Client: My target is a bacterial toxin with this sequence: MDYYKWNKEKNERLKTERGISFEQLTMHVERGDLLDIVTHSNQSKYPNQQVLVVEINNYVYLVPFIENENGKFLKTIIPSRKATRNYLGGKNGKNDTR

The starting design is this antibody Fv: VH: QVQLQESGAEVMKPGASVKISCKATGYTSRPLLLEWMKQRPGGGLEYIGEIFIRSGRAYYNEKFKGKATFTADTSSNTAYMQLSSLTSEDSAVYYCARRRKGKEYWGQGTTLTVSS VL: DIELTQSPATLSVTPGDSVSLSCRASQSIDTFLHWYQQKSHEPPRLLIKYASDRLSGIPSRFSGSGSGTDFTLSINSVETEDFGMYFCGQRMSSTLTFGGGTKLEIK

In silico complex, binder last:
């Protein structure tokens, strides 16, 4: 657990408001559903942040994080229609079940 | 059939460089992440690092920075690992692996022998 | 990085014996611990994922248990095909790490 860290109150809000948690997110990363790691698009405001690109149930989520020598601090979980289209091919992204 | 096919065995002299390939076939969508491992004779498995084939972004285990360099060819679904400044300590079997949706796939291994 | 320590290094047994292999993590990895079997000249084969989930096609004599830092692979009534190397592995971080292995050999 010490490798991935997050704000516990933020995690509870994610569960309540979006039905998703950092625990669920990290389980999908571990099982091989991490599709990419990219630099945060807003480098002027978040110059040292990177983003995990994660598939959960055929939809793509963006997870901004800060990394240090001891692991990754996860900031939030953002569903992305654009990333879903870009990484999974839109409505037909479910074809690869292997 | 999902397969990871690695390039053939290599025999190299100290100081040379070698490039090992791992081609993914049998997928209905492009594989996105490939991992590399080293196994010396009689030894355990060591993680070298990984590459996201789509972006070319690579992550290296600190122990292998300067030794291993990853590249990828998105059009052929092939990842490459170059090992530089070879020594006898680099003699090993090298595996590529992929996991996706809880399943794992391993290449057959590439044997590298470094000898004078 | 998360270190995995396997013990013992070698188990010498007779077919029919039951054995337990230990894997200890340097910090908690919850249940994100996987067990692999490797026979000579083959890549590792995943046996058990997430500490206790046996993969389809793996004989029921294999079982896994544990969480946090202490994990066990048990083999009830070892068969001759079971001899080989056993590794634990974890991917809790982006760095995959393996234990040093336990060699299961015929006595």
């Amino acid at each position: 657990m010490d490798y991935y860290k997050w704000n516990k109150e933020k995690n509870e809000r994610l569960k309540t408001e979006r039905g998703i948690s950092f625990e669920q997110l990290t389980m999908h990363v571990e099982r091989g559903d991490l599709l990419d790691i990219v630099t945060h698009s807003n480098q002027s405001k978040y110059p040292n942040q990177q983003v995990l690109v994660v598939e959960i149930n055929n939809y793509v989520y963006l997870v901004p994080f800060i990394e240090n020598e001891n692991g990754k601090f996860l900031k939030t979980i953002i569903p992305s229609r654009k990333a879903t289209r870009n990484y999974l091919g839109g409505k037909n992204g479910k074809n690869d079940t292997r | 059939q999902v397969q990871l096919q690695e390039s053939g065995a290599e025999v190299m002299k100290p100081g040379a460089s070698v490039k090992i390939s791992c081609k993914a076939t049998g997928y209905t969508s492009r594989p996105l992440l490939l991992e590399w491992m080293k196994q010396r004779p009689g030894g355990g498995l060591e993680y070298i690092g990984e590459i996201f084939i789509r972006s070319g972004r690579a992550y290296y285990n600190e122990k292998f920075k300067g030794k291993a360099t990853f590249t990828a060819d998105t059009s052929s679904n092939t990842a490459y690992m170059q090992l530089s400044s070879l020594t006898s300590e680099d003699s090993a079997v090298y595996y590529c692996a992929r996991r996706r949706k809880g399943k794992e796939y391993w290449g057959q291994g590439t044997t590298l022998t470094v000898s004078s | 990085d998360i270190e995995l320590t396997q013990s013992p290094a070698t188990l010498s047994v007779t077919p029919g014996d039951s054995v337990s292999l230990s894997c200890r993590a340097s910090q908690s990895i919850d249940t994100f611990l996987h067990w692999y079997q490797q026979k000579s000249h083959e890549p590792p084969r995943l046996l058990i994922k997430y500490a206790s989930d046996r993969l389809s096609g793996i004989p029921s004599r294999f079982s896994g248990s544990g969480s946090g830092t202490d994990f066990t692979l048990s083999i009830n009534s070892v068969e001759t095909e079971d001899f080989g190397m056993y590794f634990c592995g974890q991917r809790m971080s982006s760095t995959l790490t393996f234990g040093g292995g336990t060699k299961l050999e015929i006595k």

How does it sit?

Consultant: The structures are computed, and binding changes reflect how a prediction model rates each variant's interface; nothing is measured. H: and L: mark the heavy and light chains, target residues have no prefix, and numbering is sequential along each chain.

CDR-H3 hydrogen-bonds to the target backbone at Glu30 and Arg31 and forms salt bridges with Asp33 and Glu55. In CDR-H2, H:Phe52 lies across Leu34 to Ile37. The light chain gathers around Met27 and Glu30 and reaches the target's N-terminus.

Client: The first trial combines H:R57K, L:L55A and L:M92Y. H:Arg57 touches Ile37 and hydrogen-bonds to Gln50, L:Leu55 has no lasting contact, and L:Met92 rests on Met1. What happens?

Consultant: The combination outperforms the start in silico and becomes the parent sequence. H:Lys57 keeps the Gln50 bond, while L:Tyr92 lies against Met1 and Asp2 and bonds backbone to backbone with Met1. A closer fit at the N-terminus may help, but no mutation can be credited alone.

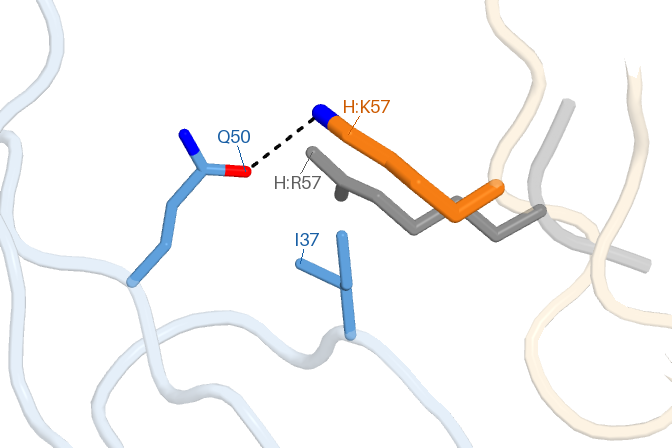
H:R57K beside Ile37 and Gln50, with the old side chain gray, the new one orange and target residues blue. Throughout, dashed lines are the polar contacts of just the one model drawn; the text counts only contacts that most of the models share.

Client: What about H:K101Y, H:G102L and L:Y50F? Both heavy-chain residues bond to the Arg31 backbone, and H:Lys101 also engages Asp33 and Glu55. L:Tyr50 leans on Met27 and Glu30.

Consultant: Together they are predicted to weaken binding greatly. H:Tyr101 keeps its bond to the Arg31 backbone but loses Asp33 and Glu55, H:Leu102 only grazes Arg31, and L:Phe50 adds contact with Arg31. Bulky side chains may unseat CDR-H3, though the effects cannot be separated.

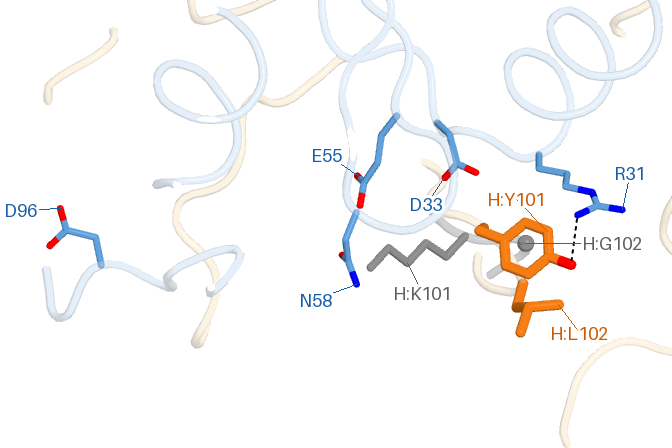
H:K101Y and H:G102L with target Arg31, Asp33 and Glu55.

Client: And L:Y50E alone, replacing that ring against Met27 and Glu30?

Consultant: It underperforms the parent sequence in silico. The glutamate forms a salt bridge with Arg31 but sits close to Glu30. Repulsion between the acids and lost ring packing probably outweigh the new pairing.

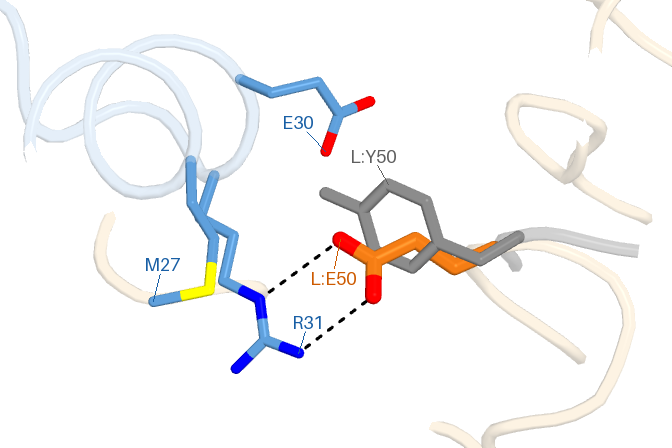
L:Y50E with target Met27, Glu30 and Arg31.

Client: L:Ser94 touches Tyr3 in the parent sequence. How does L:S94L fare?

Consultant: It is predicted to be neutral and is not kept. Leucine also touches Tyr3, so extra hydrophobic surface seems to offer little here.

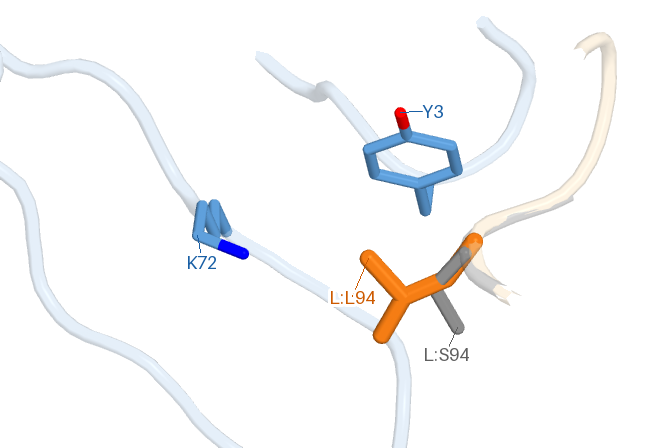
L:S94L with target Tyr3 and Lys72.

Client: H:R99F replaces an arginine that hydrogen-bonds to the Glu30 backbone. What is the result?

Consultant: The mutation is predicted to be strongly deleterious. Phenylalanine settles against Arg31 and Gly32 but cannot make that bond, and the H:Lys101 backbone loses bonds to Arg31 and Asp33. The arginine probably helps position the surrounding loop.

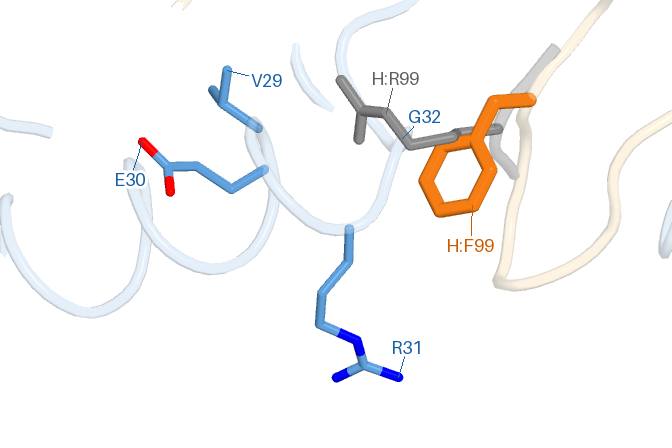
H:R99F with target Val29 through Gly32.

Client: Its neighbour H:Arg100 forms salt bridges with Glu55 and Asp96 and touches Arg98. What does H:R100I do?

Consultant: It is predicted to weaken binding. Isoleucine merely brushes Arg31, Gly32 and Asp33. Although H:Arg30 picks up a salt bridge with Glu55, this acidic patch appears to favor a long, positive side chain at H:100.

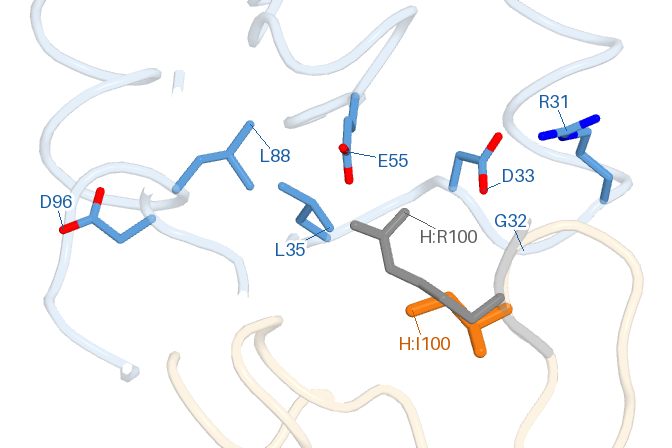
H:R100I with target Arg31, Gly32, Asp33, Glu55 and Asp96.

Client: Next come H:T28I, H:R54K and H:R99N together. H:Thr28 hydrogen-bonds to Arg98, H:Arg54 bonds to the Asn86 backbone and touches Tyr87, and H:Arg99 has its Glu30 bond.

Consultant: This variant underperforms in silico by a wide margin. H:Ile28 loses steady contact, and H:Lys54 retains only Tyr87. H:Asn99 still bonds to Glu30, yet H:Lys101 again loses backbone bonds to Arg31 and Asp33. The Glu30 bond alone may be too little to hold the loop, although the other mutations could share the blame.

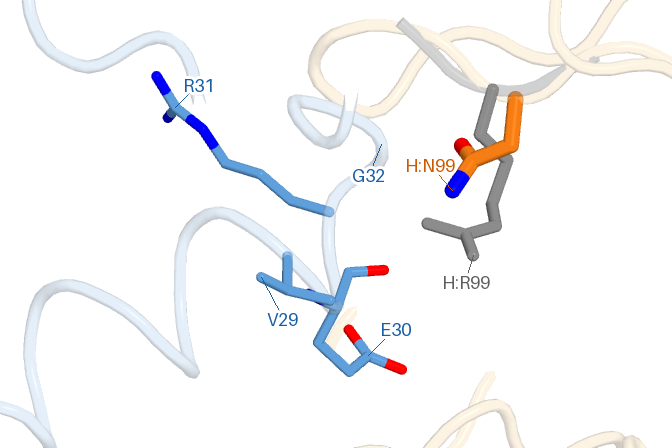
H:R99N with target Val29 through Gly32.

Client: How about H:S29F, L:F32Y and L:S94Q? H:Ser29 has no stable contact, L:Phe32 covers Met1, Met27 and Glu30, and L:Ser94 meets Tyr3.

Consultant: Predicted binding is essentially unchanged, so the parent sequence stays. H:Phe29 skims Asn86, L:Tyr32 keeps Met1 and Glu30 but loses Met27, and L:Gln94 still meets Tyr3. Each change may be mild, or their effects may cancel.

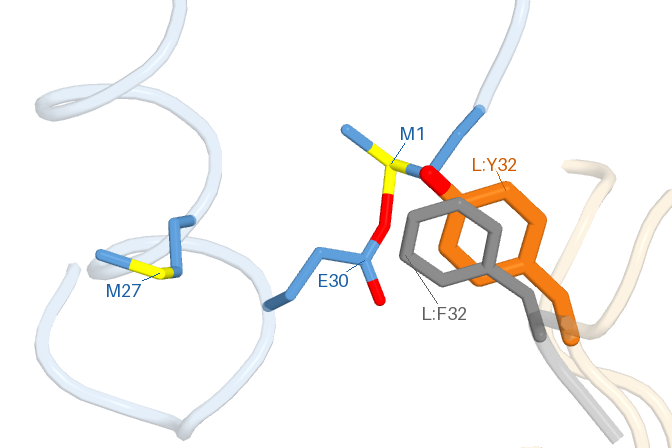
L:F32Y with target Met1, Met27 and Glu30.

Client: H:Lys101 pairs with Glu55 through its side chain and with Arg31 and Asp33 through its backbone. What happens with H:K101A?

Consultant: The prediction is neutral, and lysine stays. Alanine gives up the salt bridge but keeps backbone bonds to Arg31 and Asp33 and touches Thr97. The backbone seems to matter more than the charge here, though new CDR-H1 bonds to Asp96 and Arg98 may compensate.

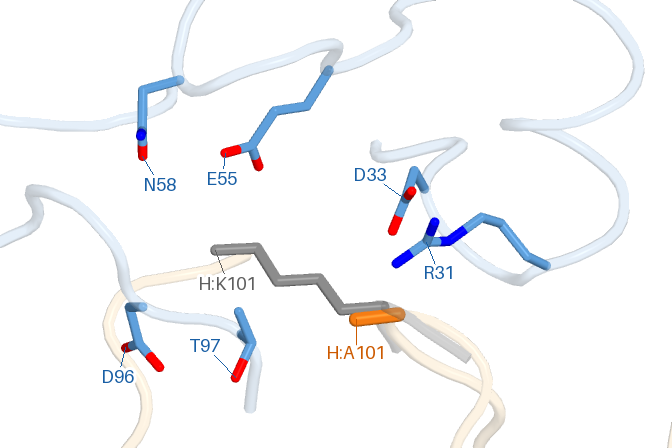
H:K101A with target Arg31, Asp33, Glu55 and Thr97.

Client: And L:S94N, at the serine beside Tyr3?

Consultant: It performs about as well as the parent sequence in silico and is not adopted. Asparagine touches Tyr3 as serine, leucine and glutamine do, suggesting an undemanding contact.

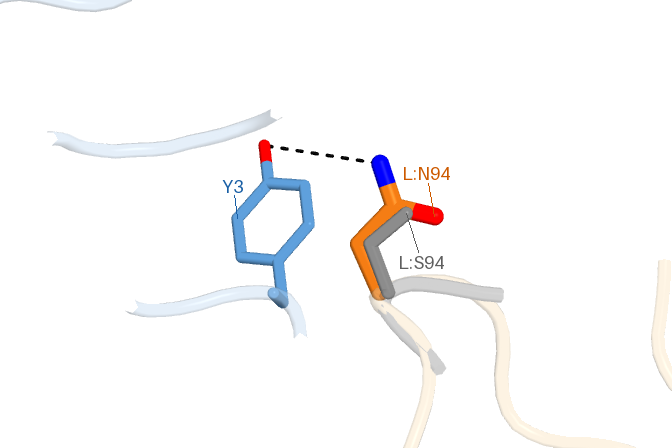
L:S94N with target Tyr3.

Client: H:Arg30 rests on Leu88 and hydrogen-bonds to its backbone. What comes of H:R30K?

Consultant: Little change in binding is predicted, and arginine is retained. Lysine finds no steady partner, and H:Pro31 loses its contact with Tyr87. Those contacts apparently contribute little in this parent sequence.

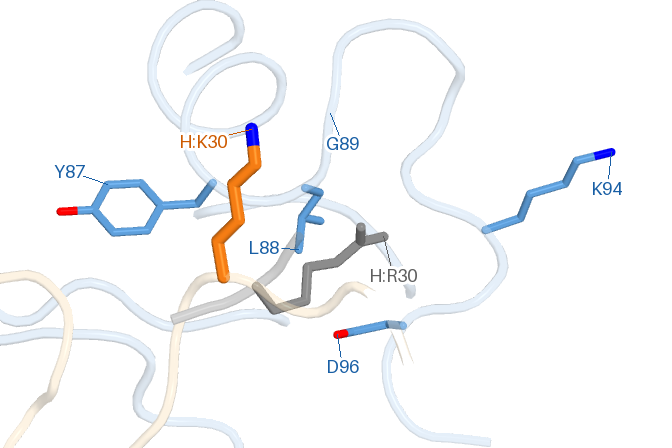
H:R30K with target Tyr87, Leu88 and Gly89.

Client: H:P31G replaces that proline against Tyr87. How does it do?

Consultant: It is predicted to be beneficial and joins the parent sequence. Glycine itself hardly touches Leu35 and Tyr87, but its neighbours gain hydrogen bonds. H:Arg30 bonds to the backbones of Arg85 and Tyr87, and H:Leu32 pairs backbone to backbone with Leu35. Proline's ring restricts the main chain, so glycine probably frees CDR-H1 to settle against the target.

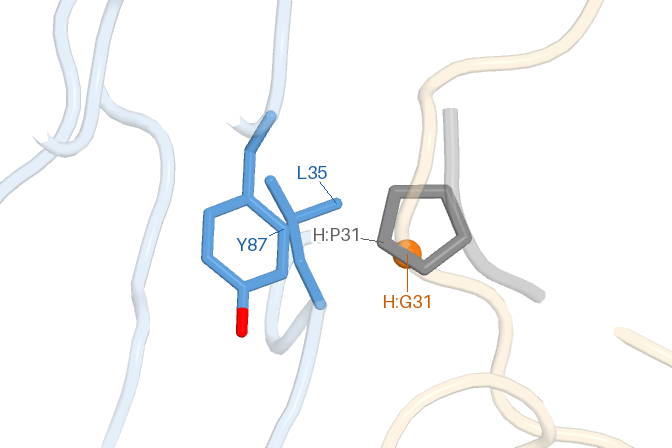
H:P31G with target Leu35 and Tyr87.

Client: On that background, what about H:F52N, H:G102S and L:S94T? H:Phe52 spans Leu34 to Ile37, H:Gly102 bonds to the Arg31 backbone, and L:Ser94 touches Tyr3.

Consultant: Binding is predicted to weaken sharply. H:Asn52 trades the broad packing for a hydrogen bond to Asp36, and bonds from nearby residues to Leu35, Arg85 and Asn86 disappear. H:Ser102 and L:Thr94 preserve their predecessors' contacts. Losing the ring on this largely hydrophobic stretch is the likeliest cause, though it is not tested alone.

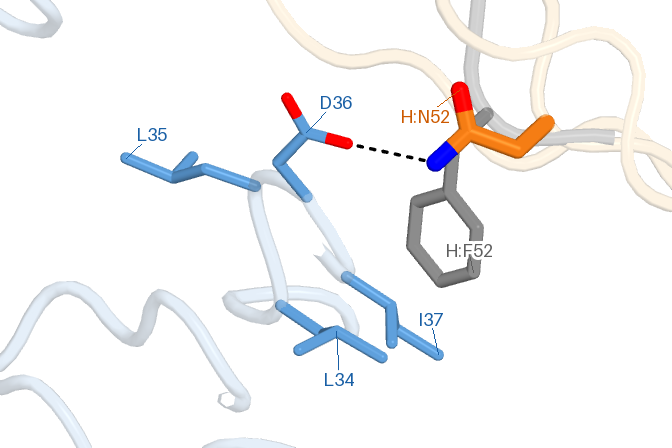
H:F52N with target Leu34 through Ile37.

Client: Another trial joins H:R30N, H:K57T and L:Y50F. H:Arg30 now bonds to Arg85 and Tyr87, H:Lys57 touches Ile37 and bonds to Gln50, and L:Tyr50 lies on Met27 and Glu30.

Consultant: The set is predicted to be deleterious. H:Asn30 touches Tyr87 without those hydrogen bonds, H:Thr57 exchanges the Gln50 bond for one to the Ile37 backbone, and L:Phe50 packs as tyrosine does. The lost heavy-chain bonds are a plausible cause, but the individual contributions are unresolved.

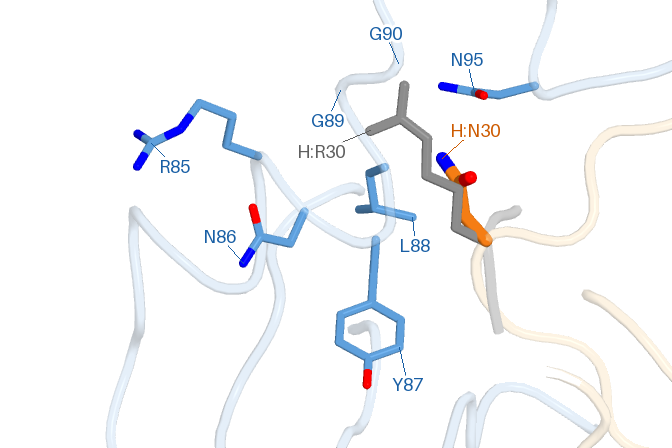
H:R30N with target Arg85, Asn86, Tyr87 and Leu88.

Client: L:Arg91 sits against Glu30. What is the effect of L:R91Y?

Consultant: In silico, it underperforms the parent sequence. Tyrosine leaves Glu30 and only grazes Met1, while L:Phe32 and L:Tyr50 both lose Met27. Arginine's positive charge probably suits the acidic Glu30 and may help seat the neighbouring rings.

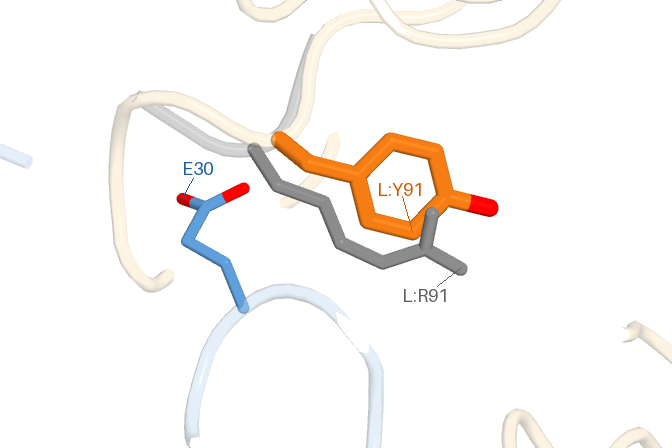
L:R91Y with target Glu30.

Client: Which design comes out best overall?

Consultant: The one carrying H:P31G, H:R57K, L:L55A and L:M92Y. It far outperforms the start in silico, and its interface is predicted with confidence. Its sequence is: VH: QVQLQESGAEVMKPGASVKISCKATGYTSRGLLLEWMKQRPGGGLEYIGEIFIRSGKAYYNEKFKGKATFTADTSSNTAYMQLSSLTSEDSAVYYCARRRKGKEYWGQGTTLTVSS VL: DIELTQSPATLSVTPGDSVSLSCRASQSIDTFLHWYQQKSHEPPRLLIKYASDRASGIPSRFSGSGSGTDFTLSINSVETEDFGMYFCGQRYSSTLTFGGGTKLEIK

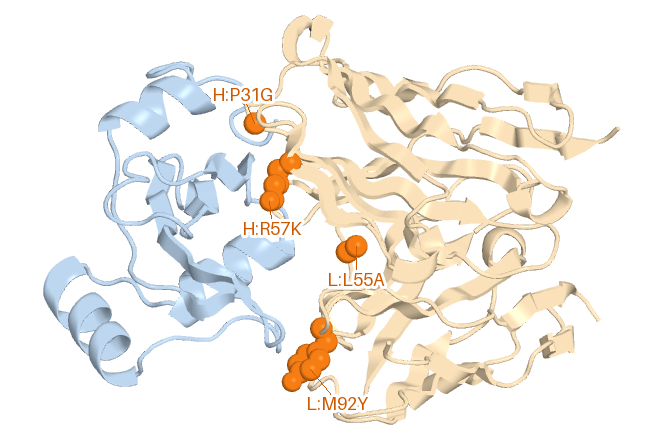
The whole final complex, with the target pale blue, the binder pale orange and side chains that differ from the start as orange spheres.

Client: So what does this target want from a binder?

Consultant: The predictions favor loops that lie close enough to hydrogen-bond with the target's backbone. In CDR-H1 that means glycine at H:31, which appears to let H:Arg30 and H:Leu32 reach Arg85, Tyr87 and Leu35. In CDR-H3 it means arginine at H:99 for the Glu30 backbone, supported by arginine at H:100 for Asp33 and Glu55. Around Met27 and Glu30, they favor arginine at L:91 and an aromatic ring at L:50.

With less certainty, because the evidence comes from combined mutations, they favor phenylalanine at H:52 over Leu34 to Ile37, tyrosine at L:92 by the N-terminus, lysine at H:57 near Gln50, and glycine at H:102. L:94 accepts varied side chains, and H:101 tolerates alanine.

The predictions argue against placing an acid beside Glu30, swapping the arginines at H:99, H:100 or L:91 for hydrophobic or aromatic residues, and probably crowding CDR-H3 where its backbone meets Arg31.